# Shaping a nanobody against NapD

The target is the chaperone NapD from Aliamphritea, possibly a single domain of it.

Target sequence: MNAQQDDSYHDDKDLHIASLVVMSHPDHLQQVQETIFSIPGTEIPNSTPEGKLVVVLEADDQAQLLDRIDHIQGADHILSASLVYHHIA

Starting nanobody, numbered sequentially rather than by an antibody scheme: QVQLQESGGGLEQPGGSLRLSCATSGVPFVGLAKGWYRQAPGKQRELVATFLTGGVIKYADFVEGRFTISRDNAKNTVYLQMNGLRPEDTAVYYCHAVVISLEDYEPYEYWGQGTQVTVSS

The predicted pose of the binder on its target:
């Protein structure tokens, strides 16, 4: 309830925005992209054939953001996912 | 390297308007944040307005609807339209960007050299 109560005070100005650099196996890049796209609030503004991706995440609070990052970090064919930018708008 | 070039500063009267521009050039990148900070004499640099990813825009509270940030992605340029200028807006205005370089997939922060805005009292 506390996290939901904090969310009830917030609008677009408290949106959590994060950017990740993701390293993945290049032979599975399409599968990696599909997994990331399945997560609500994600975009992939850039990727390379070598399996590098920039991933942008939006979440309503920190717990939701961390859950989405954990989902990416634990996905098949993802070698690493590093948080490189975080802003609360 | 990425370079930021500001322009559009100058002297104005209270209630007047100025439009600042910041063009970005250099190596390919993904933009994570791009916008404007300002620094008045004897004060700390403070956020004015910035684009974030996902089309999100943040304004400092002191802007009070007087300034509008906009962009032209074809020109890699961000603008700050400043209306209702007050003497308190007198400062050096800096373009600021946070990017991921597509050469090495590392984050970098850039600042412009600044453009002076002076609002007469």
């Amino acid at each position: 309830m506390n996290a939901q109560q904090d969310d009830s005070y917030h609008d677009d100005k408290d949106l959590h925005i994060a950017s990740l650099v993701v390293m993945s196996h290049p032979d599975h890049l399409q599968q990696v992209q599909e997994t990331i796209f399945s997560i609500p609030g994600t975009e992939i503004p850039n990727s390379t054939p070598e399996g590098k991706l920039v991933v942008v995440l939006e979440a309503d609070d920190q717990a939701q953001l961390l859950d989405r990052i954990d989902h990416i970090q634990g996905a098949d064919h993802i070698l690493s996912a590093s948080l490189v930018y975080h802003h609360i708008a | 390297q990425v370079q930021l070039q500001e322009s559009g500063g100058g002297l104005e009267q209270p209630g007047g308007s100025l439009r600042l521009s910041c063009a970005t050039s250099g190596v390919p990148f993904v933009g994570l944040a791009k916008g404007w900070y300002r620094q008045a004499p004897g004060k700390q640099r403070e956020l004015v307005a910035t684009f974030l990813t996902g089309g999100v825009i943040k304004y400092a509270d002191f802007v009070e609807g007087r300034f509008t940030i906009s962009r032209d992605n074809a020109k890699n340029t961000v603008y700050l339209q400043m209306n209702g200028l007050r003497p308190e807006d007198t400062a050096v205005y800096y373009c600021h960007a946070v990017v991921i370089s597509l050469e090495d997939y590392e984050p970098y922060e850039y600042w412009g050299q600044g453009t002076q805005v002076t609002v007469s009292s």

All structures and binding changes here are computed predictions, not measurements.

## CDR2 and the target's strands

Q: What happens with proline in place of Thr53 and glutamate in place of Lys58, both in the binder's CDR2?

A: The variant ranks better than the start, and both swaps are kept. Threonine met target Val56, while proline's nonpolar ring also reaches target Ile17 and Tyr85. Lysine only grazed NapD, whereas glutamate hydrogen-bonds to its His87 and rests against its Ala89. Either swap could be responsible.

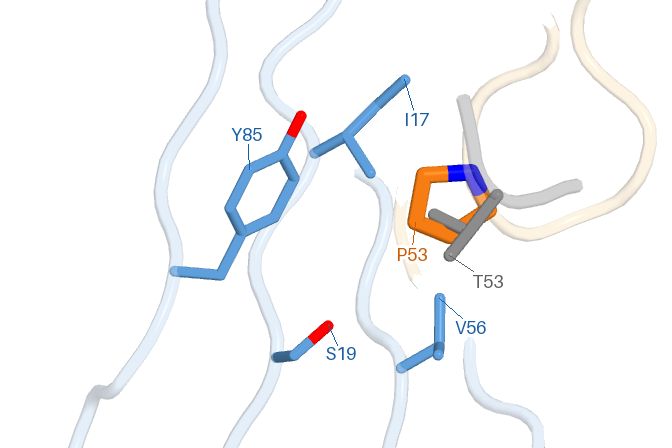
Proline in place of binder Thr53 near target Ile17, Val56 and Tyr85, with the old side chain gray, the new one orange and target residues blue. Throughout, dashed lines are the polar contacts of just the one model drawn; a bond that most other predictions lack is treated as absent in the text.

Q: What about arginine in place of Lys34 in CDR1, with isoleucine in place of Val56 in CDR2?

A: The modelled interaction gets stronger, making this the best design so far. Neither side chain at binder position 34 makes lasting contact. Isoleucine stays against target Ile17 and trades target Leu15 for target Glu58. Its extra bulk may suit this largely nonpolar patch.

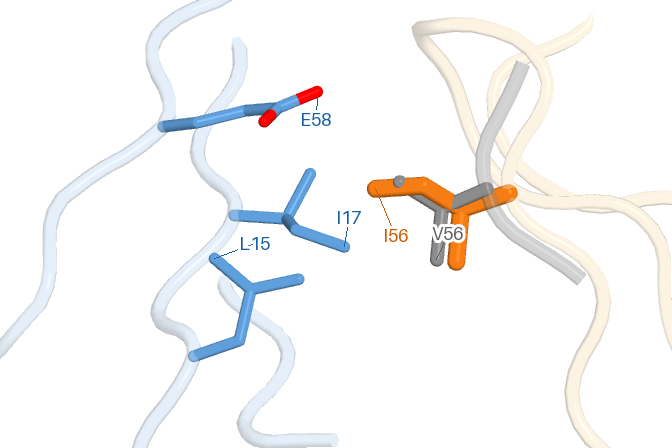
Isoleucine in place of binder Val56, with target Leu15, Ile17 and Glu58.

Q: How does CDR2 fare with tyrosine in place of both Gly54 and Glu58?

A: The predicted loss is large, and the swaps are dropped. Where glycine hardly met NapD, Tyr54 hydrogen-bonds to the target backbone at Gly41 through Glu43 and at Val56. Binder Tyr58, however, lacks glutamate's bond to target His87. That loss may outweigh the additions, or the rings may fit poorly.

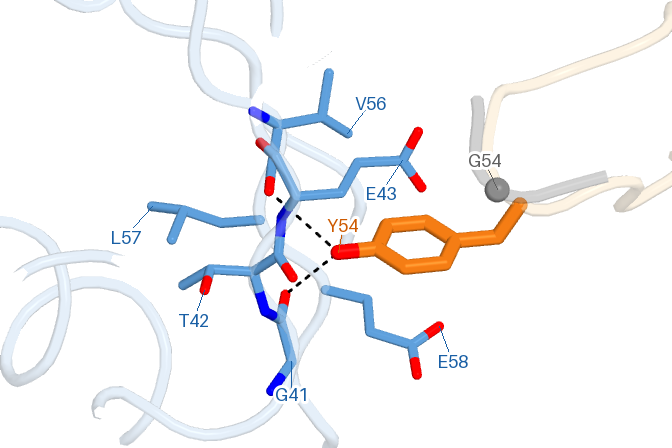
Tyrosine in place of binder Gly54, with target Gly41, Thr42, Glu43 and Val56.

## Around target Asn46 and His87

Q: What follows from isoleucine in place of Tyr59 in CDR2 and lysine in place of Tyr105 in CDR3?

A: This variant ranks far worse, with no reliable binding arrangement, and is discarded. Binder Tyr59 had no stable contact, but Tyr105 lay against target Val21, Thr48, Lys52, Leu53 and Val54 and hydrogen-bonded to target Asn46. Replacing that broad ring with a flexible, charged chain is the likelier cause.

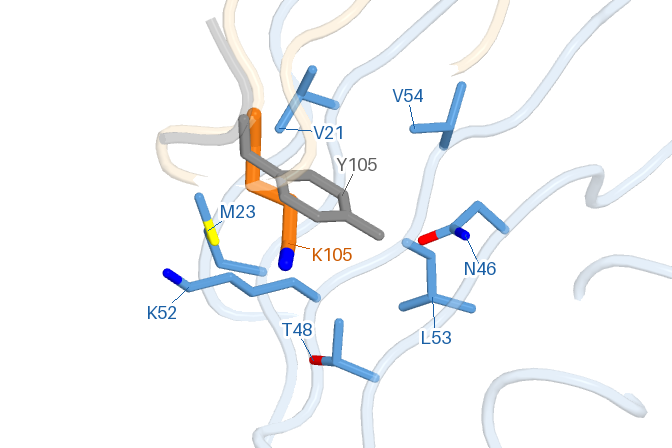
Lysine in place of binder Tyr105, laid onto the earlier design's pose near target Val21, Asn46, Lys52 and Val54.

Q: And alanine in place of Val30 in CDR1, with arginine in place of the binder's Glu58?

A: The pair is expected to reduce affinity sharply and is rejected. The complex is too uncertain to read new contacts. Alanine offers less surface than the valine that covered target Pro45, Asn46 and Val54, while arginine reverses the charge that faced target His87.

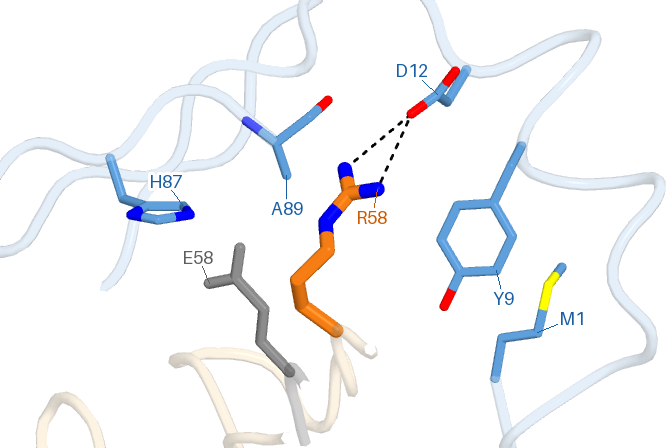
Arginine in place of binder Glu58, with target His87 and Ala89.

Q: What comes of threonine in place of Val30 and leucine in place of Gly54?

A: The ranking is about the same, so the best design so far stands. Threonine, more polar than valine, keeps target Pro45 but loses Asn46 and Val54. Leucine adds contact with target Glu43, Val56, Leu57 and Glu58. A loss and a gain may be cancelling.

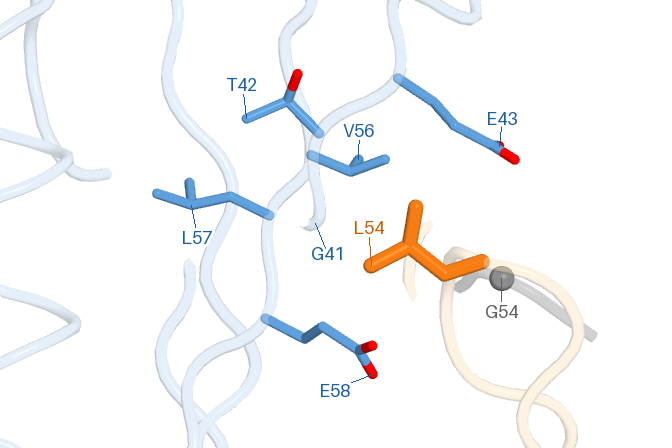
Leucine in place of binder Gly54, with target Glu43, Val56, Leu57 and Glu58.

Q: Suppose CDR2 has glycine in place of Glu58 and serine in place of Tyr59?

A: The modelled interaction gets weaker, and neither swap stays. Glycine has no side chain to bond with target His87, and serine only brushes target Met1. Binder Pro53, Ile100 and Leu102 also lose contacts. New hydrogen bonds from binder Tyr105 to the target backbone apparently fail to compensate.

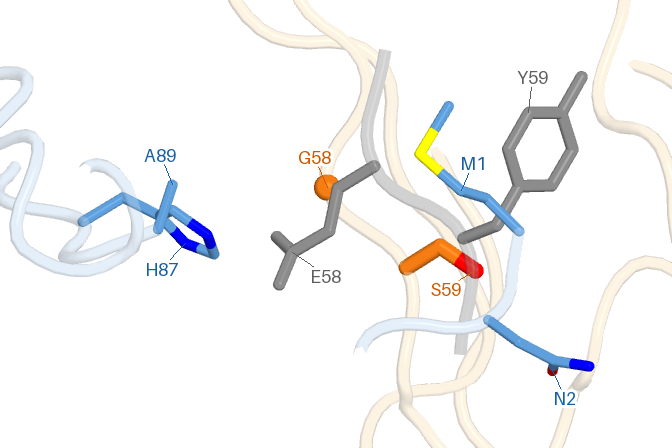
Glycine and serine in place of binder Glu58 and Tyr59, with target Met1, His87 and Ala89.

## The face around target Ile17 and Tyr85

Q: How does CDR3 do with isoleucine in place of both Val98 and Pro107?

A: It ranks worse and is set aside. Ile98 meets target Tyr85 just as valine did, but Ile107 only skims the target's Val84, where proline sat snugly. Proline's rigid ring may help shape the loop.

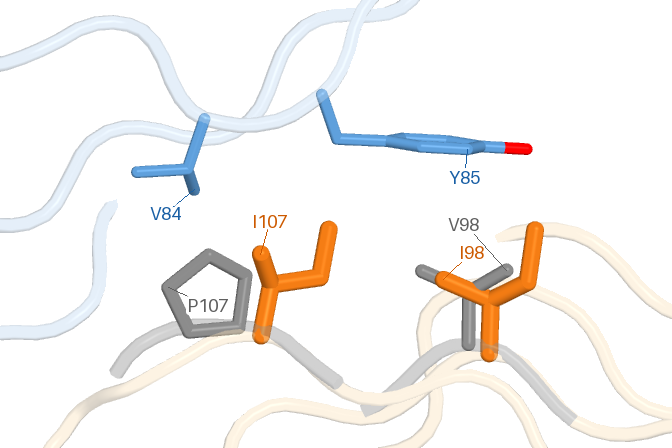
Isoleucines in place of binder Val98 and Pro107, with target Val84 and Tyr85.

Q: What about arginine in place of Leu52 in CDR2 and tyrosine in place of Leu102 in CDR3?

A: A large predicted loss rules out the pair, and no dependable complex emerges. Binder Leu52 lay against target Ile17 and His87, where a long, charged side chain may be hard to bury. Tyrosine also adds bulk where Leu102 met target Asn46.

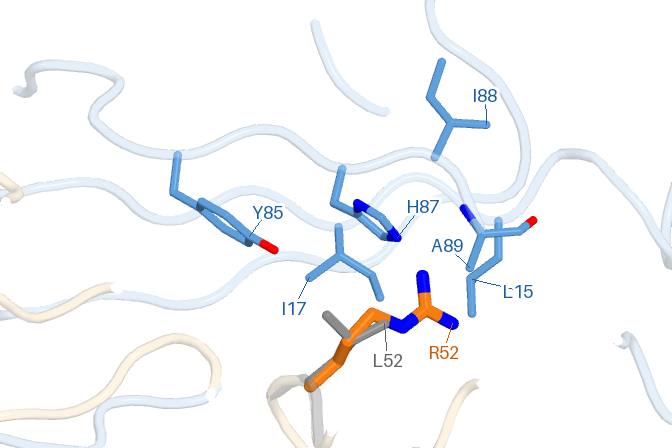
Arginine in place of binder Leu52, laid onto the earlier design's pose near target Ile17, Tyr85 and His87.

Q: What is the effect of proline in place of Leu32 in CDR1 and threonine in place of Pro53?

A: The variant ranks far worse, its placement is uncertain, and it is dropped. Leu32 covered target Ser19 and Tyr85, and Pro53 met target Ile17 and Val56. Since the starting design tolerated Thr53, suspicion falls more on Pro32, which shortens the side chain and constrains the backbone.

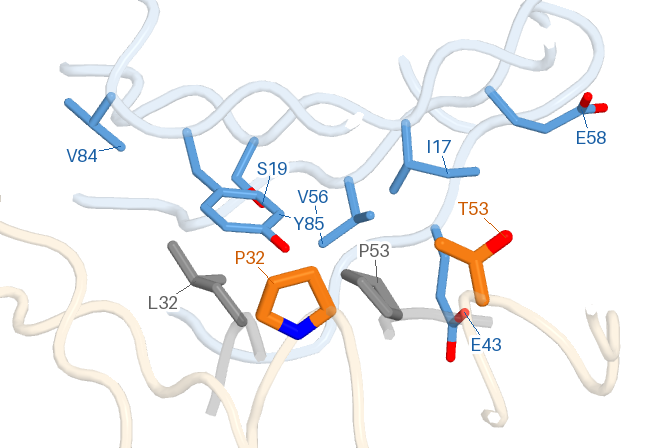
Proline and threonine in place of binder Leu32 and Pro53, with target Ile17, Ser19, Val56 and Tyr85.

Q: And valine in place of Ala33 in CDR1, with arginine in place of Pro53?

A: The modelled interaction gets much weaker, leaving no trustworthy arrangement, so neither is kept. Valine may crowd target Tyr85, which alanine touched. Arginine brings length and charge to proline's nonpolar seat against target Ile17 and Val56.

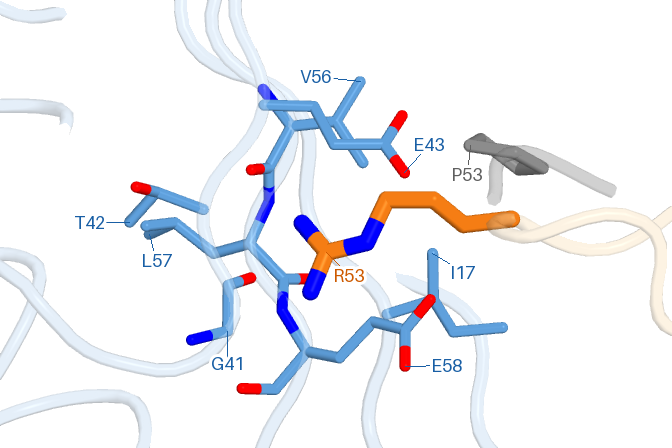
Arginine in place of binder Pro53, laid onto the earlier design's pose near target Ile17, Glu43 and Val56.

Q: What does CDR3 make of glutamine in place of Leu102 and glycine in place of Pro107?

A: These swaps are expected to reduce affinity and are not adopted. Glutamine makes only faint contact with target Asn46, which leucine leaned on, and glycine gives up target Val84. Both changes remove nonpolar surface, which may explain the decline.

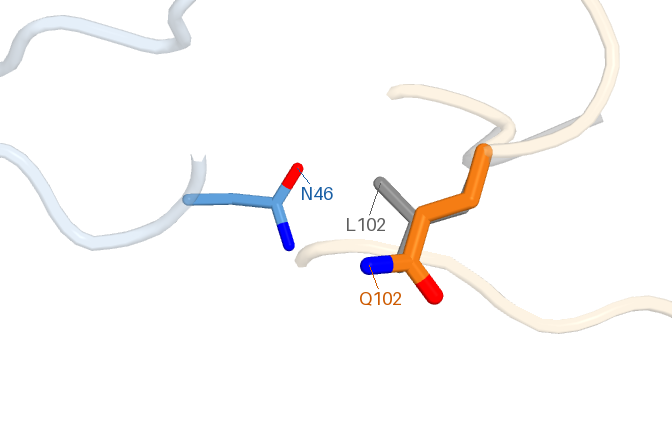
Glutamine in place of binder Leu102, with target Asn46.

## CDR2 near target Glu43 and Leu15

Q: What happens with leucine in place of Gly54, now alongside glutamine in place of Glu106 in CDR3?

A: This brings a predicted gain and becomes the best design so far. Leucine again fills space beside target Glu43, Val56, Leu57 and Glu58, this time with binder Val30 retained. Binder Tyr105 gains a hydrogen bond to the backbone of target Asn46. Binder position 106 has no lasting contact either way, though removing its charge could contribute.

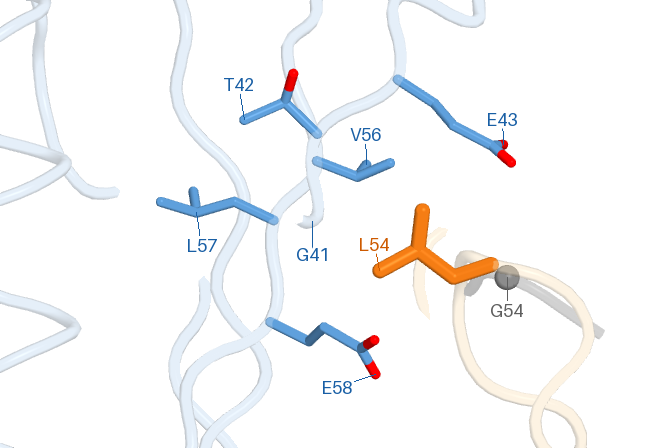
Leucine in place of binder Gly54, with target Glu43, Val56, Leu57 and Glu58.

Q: How about valine in place of Ile56, with glutamine in place of Leu102?

A: The variant ranks worse and is discarded. In the best design so far, binder Ile56 spans target Leu15 and Ile17, but the shorter valine holds only Leu15. Glutamine loses an already slight touch on target Asn46. Binder Ala33 and Leu52 also slip off target Tyr85, suggesting a wider loosening.

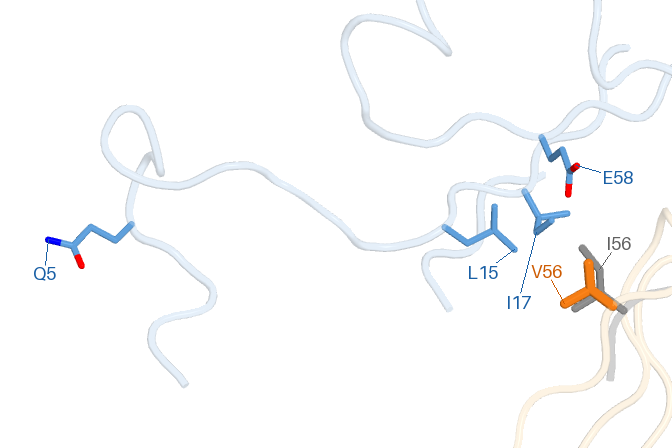
Valine in place of binder Ile56, with target Leu15 and Ile17.

Q: What if CDR2 carries asparagine in place of Leu54 and tyrosine in place of Ile57?

A: The result is a predicted loss, and both are dropped. Polar asparagine keeps only target Glu43 among leucine's partners. Tyr57 hydrogen-bonds to target Gln4, where isoleucine had no stable contact, but this link near NapD's N-terminus seems insufficient to compensate.

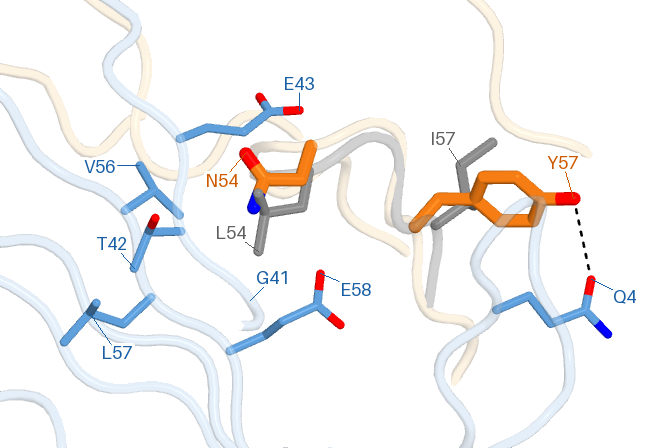
Asparagine and tyrosine in place of binder Leu54 and Ile57, with target Gln4, Glu43 and Val56.

Q: What comes of glutamate in place of Leu54 and phenylalanine in place of Tyr59?

A: The modelled interaction gets weaker, so the best design so far is unchanged. Glutamate retains most of leucine's contacts but puts negative charge close to target Glu43 and Glu58, probably causing repulsion. Phenylalanine merely grazes target Met1 and Asn2.

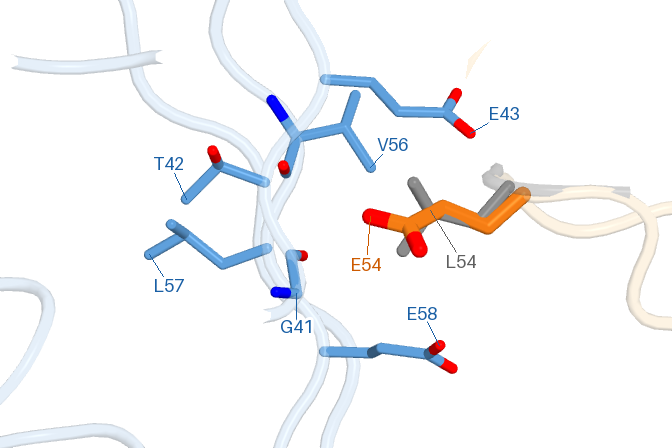
Glutamate in place of binder Leu54, with target Glu43, Val56 and Glu58.

Q: How does the binder fare with valine in place of Leu54 and alanine in place of Ile56?

A: It ranks worse, and the swaps are rejected. Valine still meets target Glu43 and Glu58 but no longer target Val56 or Leu57, while alanine scarcely reaches target Leu15 and Ile17. Nonpolar character apparently needs sufficient length here.

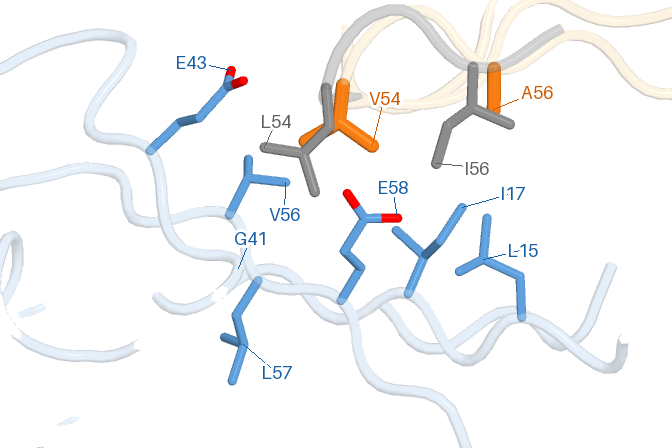
Valine and alanine in place of binder Leu54 and Ile56, with target Leu15, Ile17, Glu43 and Val56.

Q: And CDR2 with arginine in place of Leu54 and lysine in place of Glu58?

A: This pair is expected to reduce affinity greatly and is not kept. Arginine forms a salt bridge with target Glu58 and hydrogen-bonds to the backbone of target Thr42. Lysine, however, loses the bond to target His87. An earlier design tolerated Lys58, so that loss may not explain the whole drop.

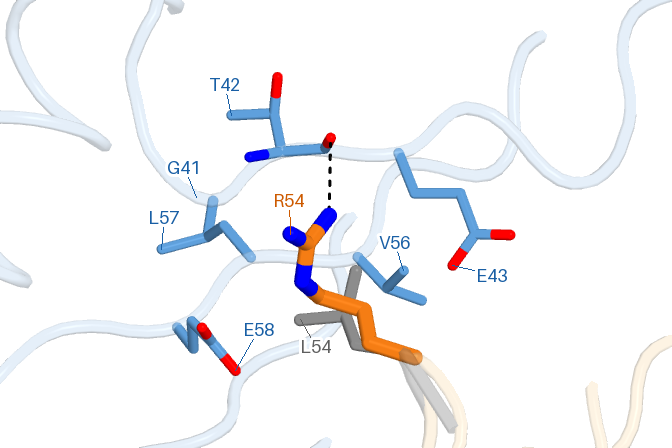
Arginine in place of binder Leu54, with target Thr42, Glu43 and Glu58.

## The whole interface

The best design overall carries Arg34, Pro53, Leu54, Ile56, Glu58 and Gln106. It ranks far better than the start, and its interface is predicted with confidence.

Final sequence: QVQLQESGGGLEQPGGSLRLSCATSGVPFVGLARGWYRQAPGKQRELVATFLPLGIIEYADFVEGRFTISRDNAKNTVYLQMNGLRPEDTAVYYCHAVVISLEDYQPYEYWGQGTQVTVSS

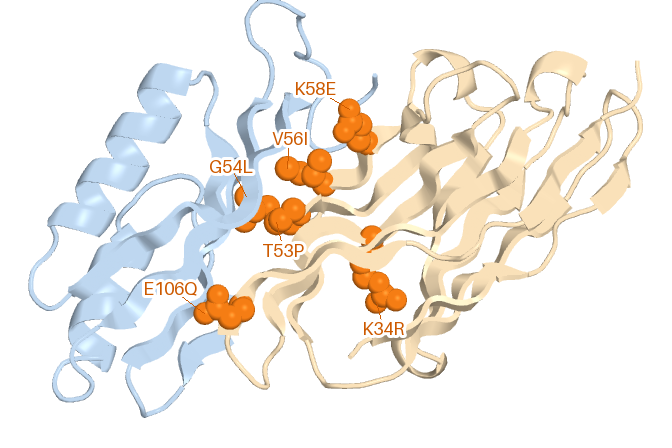
The final complex, with the target pale blue, the binder pale orange and side chains that differ from the start as orange spheres.

Because swaps came in pairs, individual preferences remain inferences. The predictions favor nonpolar coverage of NapD's strands. In CDR2, that means Leu52 and a compact Pro53 at target Ile17, Leu54 reaching target Val56 and Leu57, and Ile56 spanning target Leu15 and Ile17. Binder Leu32, Ala33 and Val98 surround target Tyr85, Val30 and Ile100 meet target Val54, and Pro107 rests on target Val84.

The favored polar contacts are glutamate at binder position 58, bonding to target His87, and the aromatic Tyr105, bonding to target Asn46. Every variant that replaces either ranks worse.

The predictions argue against charged side chains at binder positions 52 to 54 and 105, proline at 32, and trimming the nonpolar side chains that reach the strands. They also caution against accepting a new hydrogen bond or salt bridge at the cost of that close fit or the link to target His87.